# Substitutions in a minibinder against a Peptostreptococcus minor capsid protein

The target is the minor capsid protein of Peptostreptococcus, or possibly one domain of it.

Target sequence: MTKVKVEITLNQEVIDKIKSAATPTLEMAMDALATEIESKQVVPFRDGILKDSEHHGVVDNEGYISWDTPYARRLYYHPEYNFSKDKHINARGLWCDYWQYGDGRKWLANTVGIFLKMNSGGVIK

Starting binder sequence: SYKKEVEKLAKELKGKQDVKVDDDDGNSVTFKVGNNTEKFKKKMEKLPKKFEKKIEKKLEEKFGDDDKEIDLKLEMFKDDPEEVVKKILQ

Co-folded model of the target and the binder:
Amino acid sequence: MTKVKVEITLNQEVIDKIKSAATPTLEMAMDALATEIESKQVVPFRDGILKDSEHHGVVDNEGYISWDTPYARRLYYHPEYNFSKDKHINARGLWCDYWQYGDGRKWLANTVGIFLKMNSGGVIK
Amino acid sequence: SYKKEVEKLAKELKGKQDVKVDDDDGNSVTFKVGNNTEKFKKKMEKLPKKFEKKIEKKLEEKFGDDDKEIDLKLEMFKDDPEEVVKKILQ
Repeated sequence: MTKVKVEITLNQEVIDKIKSAATPTLEMAMDALATEIESKQVVPFRDGILKDSEHHGVVDNEGYISWDTPYARRLYYHPEYNFSKDKHINARGLWCDYWQYGDGRKWLANTVGIFLKMNSGGVIK
Repeated sequence: SYKKEVEKLAKELKGKQDVKVDDDDGNSVTFKVGNNTEKFKKKMEKLPKKFEKKIEKKLEEKFGDDDKEIDLKLEMFKDDPEEVVKKILQ
């Protein structure tokens, strides 16, 4: 009776390349997202405090972009407010919706994918 | 081949992005973006077992009636497991 044992392993170098790609991919994607959001001019902009409170980065292997003022949440969830269009022509509440639910999801997925490919050391084509 | 499987996994993960708005932290608004690298890594780690089973089945079909011991140790991205099996089956 034939005994067959096959053991296949991944090269540790390949595993290391995958592990090392996570943070730089998200960092590059969040930088690109911040630029993308600014280009759309959707964040409410009167005196610039909300807009200038923006910061982004990576924490615990998760990308983030944040607006931190005492009133950011209030403006976000009240799209019926009258937002000045003098500085940002598309100023609005729910200013992340395009990237959360709209076509911006595809843009974001493609952007993350590009940077993942770049940062994977050739493992991901 | 394993290269084809890696390409399929990458394509699958590139098309999916986990996103959410986190507003639990008082007055702030935070848009969060999940990292598919861990999902990709986990699926890559499963490929060796998939190919082990495929190769074991082929060798058992070819040599099942013989009284042999076949012990193969291969490394993906260094060896070509399908090419090695092809040479054994010649």

All structures and outcomes here are computed, not measured.

## Trial 1: V29Y/L72W

Would V29Y/L72W make the starting binder better?

Result: Probably not; it is predicted to be far worse, so the start remains the current lead. Binder V29, in strand 2, nestles among target A72, R73, Y76 and W95, while binder L72, in strand 3, rests on target V6. The variant cannot be placed reliably on the target. A large aromatic ring may overfill either site, but the two effects cannot be separated.

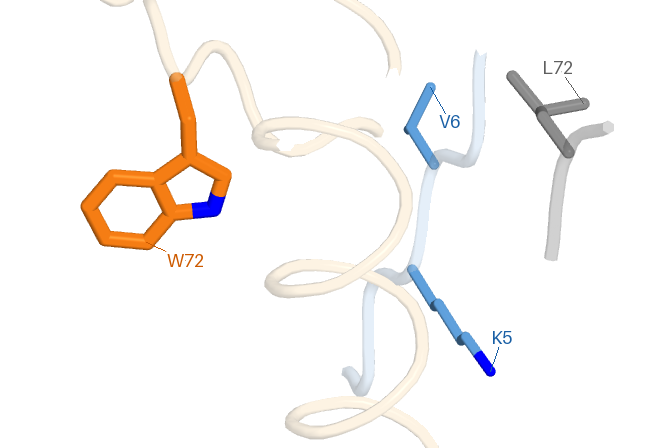
L72W overlaid on the earlier pose near target K5 and V6, with the old side chain gray, the new one orange and target residues blue. Throughout, dashed lines are the polar contacts of just the one model drawn; the description keeps to bonds found in a majority of the models.

## Trial 2: E7A/L72P

Would the E7A/L72P variant bind less well than the current lead?

Result: Yes, it is predicted to bind less well, and is dropped. Binder position 7, in helix 1, makes no lasting contact as either residue. Binder L72 pairs its backbone with target K5 and E7; with proline, that pairing and the packing on target V6 vanish, and the binder shifts. Proline lacks the amide hydrogen needed for strand pairing, making it the likelier cause.

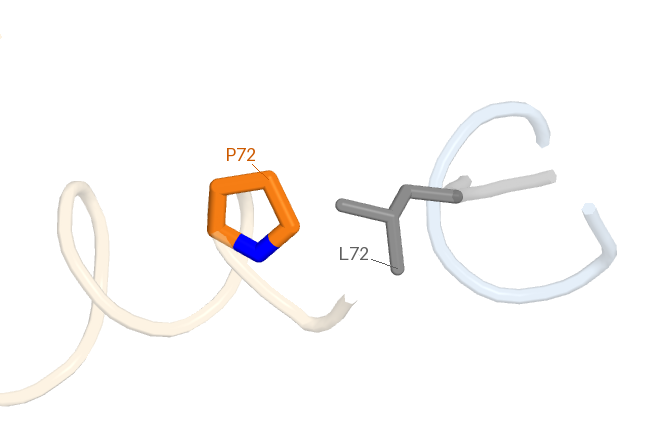
L72P, with the old binder overlaid on the new pose and no target residue near enough to draw.

## Trial 3: S28T/I70Q

What should we expect of S28T/I70Q?

Result: Predicted binding is severely impaired, and the current lead stands. Binder S28, in a loop, hydrogen-bonds to target D68. Binder I70, in strand 3, lies against target T2 and V4 and pairs with the backbone of target K3 and K5. No trustworthy pose emerges for the variant. Polar glutamine plausibly suits this packing site poorly, though threonine's extra methyl group could also contribute.

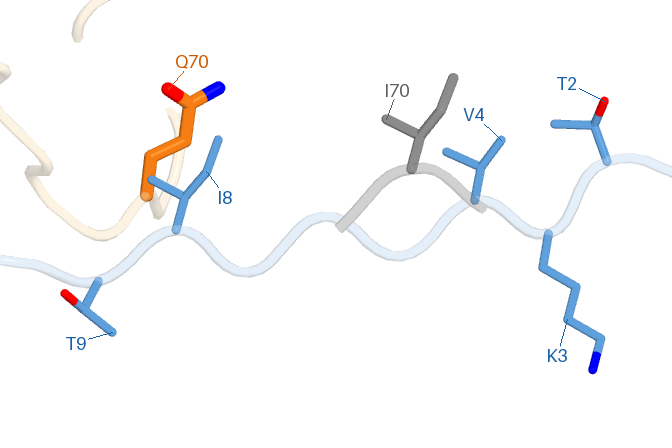
I70Q overlaid on the earlier pose, with target T2, K3, V4, I8 and T9.

## Trial 4: F77R

Would F77R improve the binder?

Result: Probably not; the prediction is about unchanged, and F77 stays. This binder loop residue covers hydrophobic target L10 and V14. Arginine instead contacts target N11 and forms a salt bridge with target E13. The charge pair may roughly repay the lost packing.

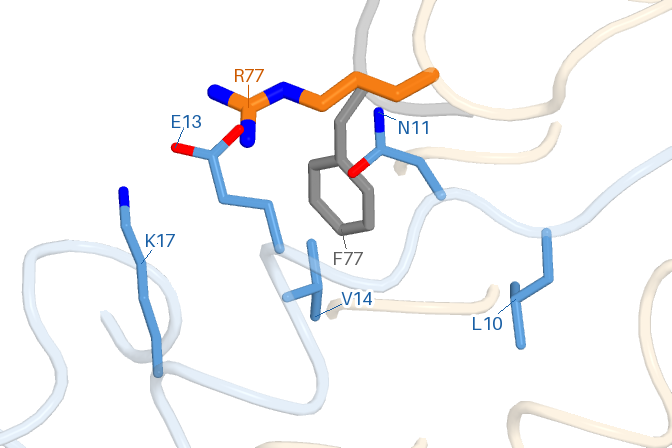
F77R with target L10, N11, E13, V14 and K17.

## Trial 5: K32D/E69I

Would K32D/E69I weaken binding?

Result: Yes, predicted binding is far poorer, and neither substitution is kept. Binder K32, in strand 2, forms a salt bridge with target E62, whereas binder E69, in strand 3, only grazes target K3. The variant's position on the target is too uncertain to show new contacts. Aspartate facing glutamate would turn attraction into repulsion, a reasonable explanation, although E69I cannot be cleared.

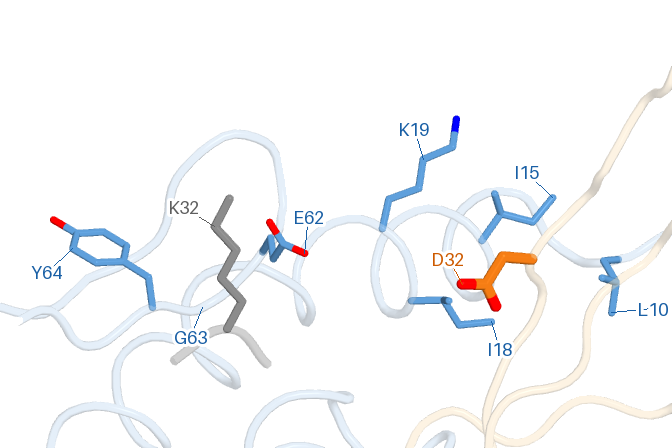
K32D overlaid on the earlier pose, with target residues including E62, G63 and Y64.

## Trial 6: G34M

How should G34M compare with the current lead?

Result: It is predicted to be comparable, and is not adopted. Binder G34, in strand 2, scarcely reaches target L26. Methionine leans on target E62, while binder K32 loses its packing there. The added side chain seems to trade one contact for another, and its acidic partner offers little hydrophobic surface.

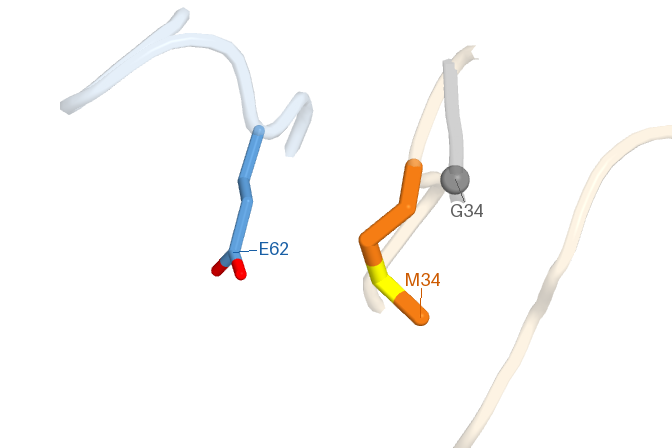
G34M beside target E62.

## Trial 7: N35I/D67Y

Would N35I/D67Y make the binder better?

Result: Probably, yes; predicted binding improves, and this variant becomes the current lead. Both positions lie in binder loops. N35 touches target L26 and N61, whereas isoleucine settles against target T25, L26 and V112, a largely nonpolar patch that should suit it better than an amide. Tyrosine at binder 67 replaces a hydrogen bond to the backbone of target M1 with packing on that residue. Either change could supply the gain.

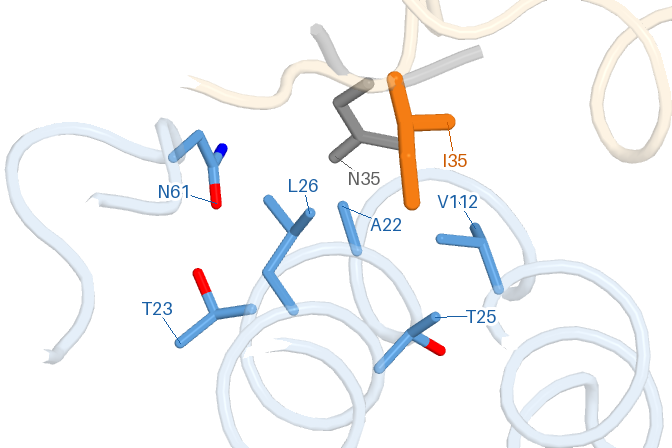
N35I with target A22, T23, T25, L26, N61 and V112.

## Trial 8: F63L/Y67D

Would the F63L/Y67D variant bind less well than the current lead?

Result: No, it is expected to bind about as well; F63 and Y67 are retained. Leucine at binder 63, in helix 2, still touches target T2, though a backbone hydrogen bond is lost. Aspartate at binder 67 regains its bond to target M1. That tyrosine can go at little cost points to I35 as the source of the previous gain, but the accompanying F63L leaves this an inference.

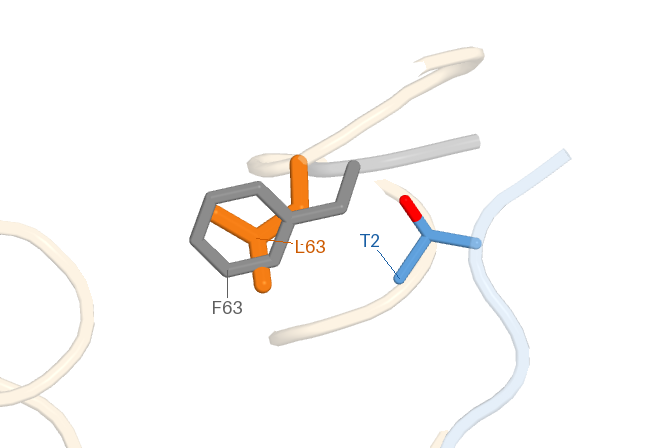
F63L near target T2, with the old binder overlaid on the new pose.

## Trial 9: E75V

What is the expected outcome of E75V?

Result: Predicted binding is similar, so E75 remains. Both glutamate and valine at this position in binder strand 3 lie against target N11. The contact apparently does not depend on a negative charge.

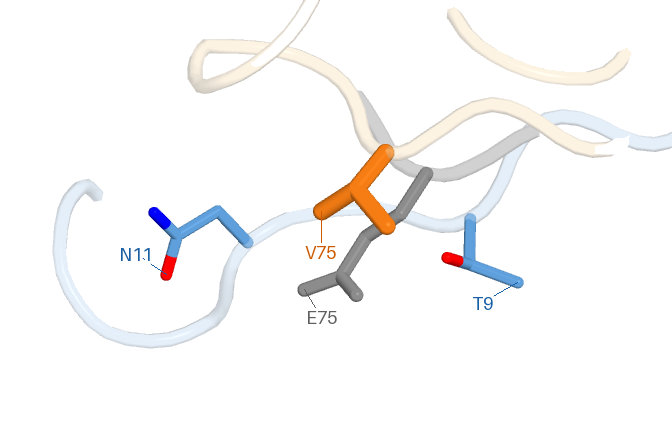
E75V with target T9 and N11.

## Trial 10: A10F

Would A10F give a better binder?

Result: Probably, yes; the prediction improves, and F10 joins the current lead. In binder helix 1, alanine reaches only target I124, while phenylalanine spans target I18 and I124. The ring likely buries more hydrophobic surface between these isoleucines, which are distant in sequence. Binder I35 also gains contact with target L116, so part of the benefit may be indirect.

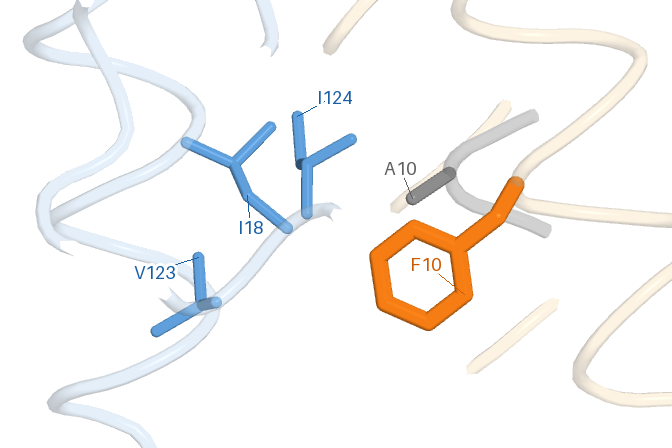
A10F with target I18, V123 and I124.

## Trial 11: P48A

Would the P48A variant bind less well?

Result: No, it is predicted to bind better, and becomes the current lead. Binder position 48, in helix 2, touches target I8 before and after, so its own contacts do not explain the gain. Proline interrupts a helix's backbone hydrogen bonding, while alanine favors helices. The substitution may steady the helix that runs alongside the target's N-terminal strand.

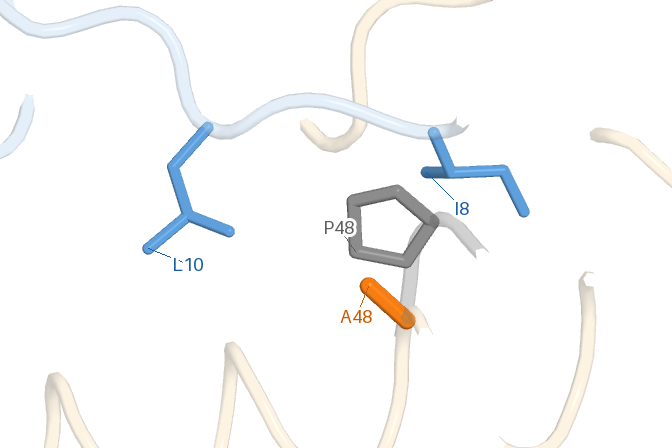
P48A with target I8 and L10.

## Trial 12: D66S

Where should D66S stand relative to the current lead?

Result: About level in the prediction, and it is not carried forward. Binder D66, in a loop, only brushes target T2. With serine, the backbone hydrogen-bonds to that residue, but binder K68 loses its contact there. Such bonds near a chain end may add little over bonds to water.

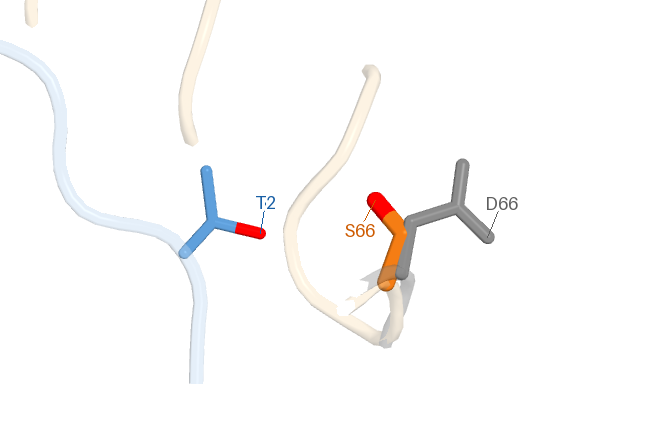
D66S beside target T2.

## Trial 13: L74W

Would L74W make the binder better?

Result: Probably not; predicted binding looks unchanged, and L74 stays. In binder strand 3, leucine rests on target I8, whereas tryptophan rests on target V6. Both keep the backbone pairing with target E7 and T9, which may be why so large a change is tolerated.

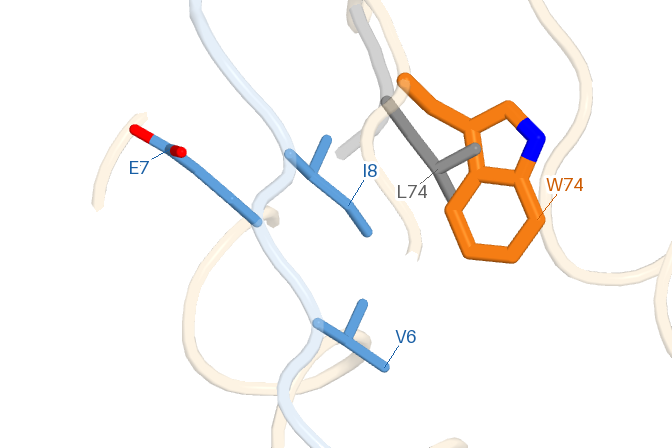
L74W with target V6, E7 and I8.

## Trial 14: V19L

Would V19L weaken binding?

Result: No, the variant is modelled to bind about as well, and the current lead holds. Binder V19, in strand 1, contacts target R105, and the longer leucine also reaches target Q100. Meanwhile binder Q17 loses its hydrogen bonding to target R105, possibly cancelling the added packing.

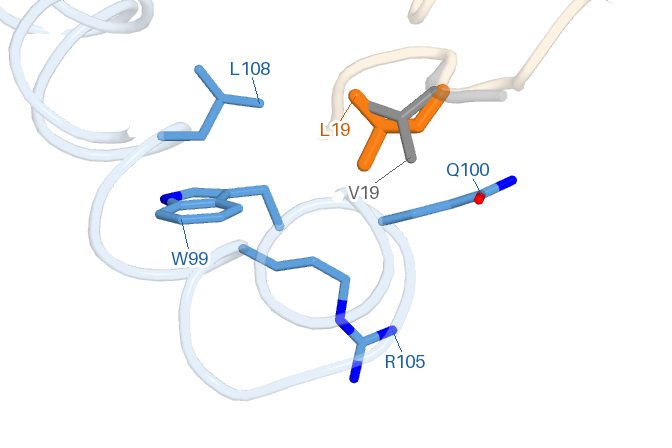
V19L with target W99, Q100, R105 and L108.

## Trial 15: V33L

What should we expect of V33L?

Result: Predicted binding is comparable, so V33 is kept. This residue in binder strand 2 sits against target L26 and M30 and pairs with the backbone of target G63. Leucine preserves all this and extends to target L108 and V112. Valine may already fill the site adequately; more contacts need not mean a better design.

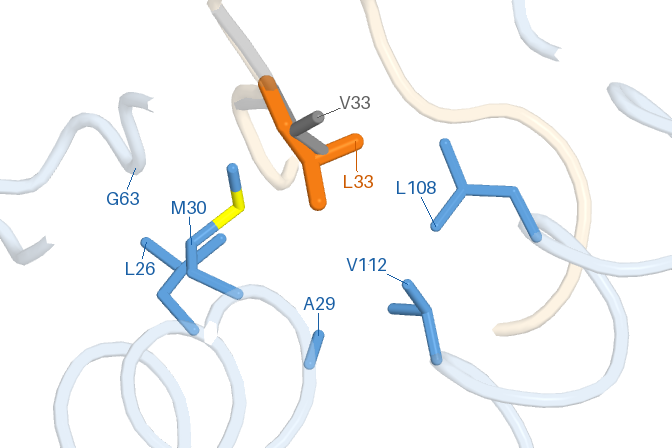
V33L with target L26, A29, M30, G63, L108 and V112.

## Trial 16: L74I

Would L74I improve on the current lead?

Result: Probably not; the prediction is much the same, and leucine remains. Isoleucine at binder 74 keeps the packing on target I8 and the backbone pairing with target E7 and T9. Together with L74W, this suggests the position accepts varied hydrophobic shapes while the strands stay paired.

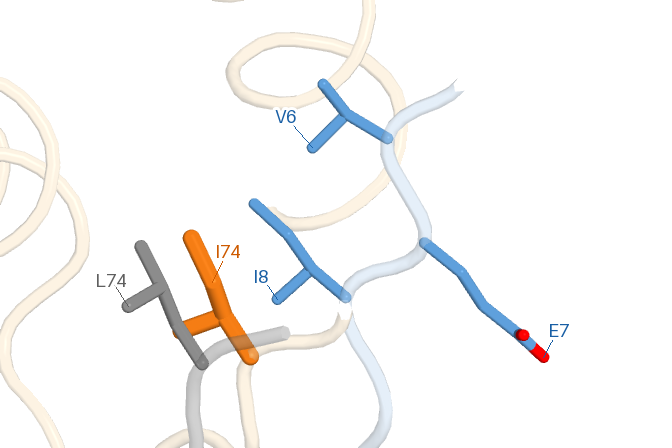
L74I with target V6, E7 and I8.

## What this target wants from a binder

The best design of the series carries A10F/N35I/P48A/D67Y. It is predicted to bind far better than the start, with a confidently modelled interface.

Final sequence: SYKKEVEKLFKELKGKQDVKVDDDDGNSVTFKVGINTEKFKKKMEKLAKKFEKKIEKKLEEKFGDDYKEIDLKLEMFKDDPEEVVKKILQ

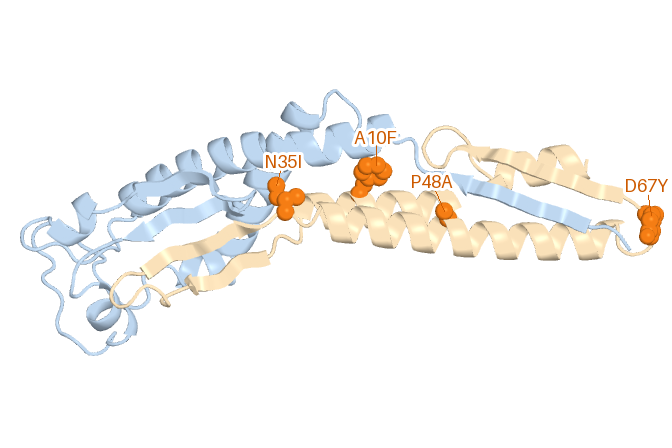
The final complex, with the target pale blue, the binder pale orange and side chains that differ from the start as orange spheres.

The predictions favor a binder that pairs its strands with the target's: binder strand 3 along target K3 to T9, and binder strand 2 along target G63 to W67. Hydrophobic side chains accompany both pairings, namely binder V29, F31 and V33 on strand 2 and I70, L72 and L74 on strand 3. Binder K32 adds a positive charge opposite target E62.

Beyond the strands, they favor an aromatic ring at binder 10 near target I124, a helix-friendly residue at binder 48 and, probably, a hydrophobic side chain at binder 35 facing target L26 and V112. Binder positions 19, 33, 34, 66, 74, 75 and 77 accept the alternatives tried without clear benefit.

The predictions argue against proline in binder helix 2 and, apparently, in strand 3. Bulky aromatics at binder 29 or 72, a polar residue at 70 and an acid at 32 also look best avoided, though these warnings, like that on proline in the strand, rest on paired substitutions.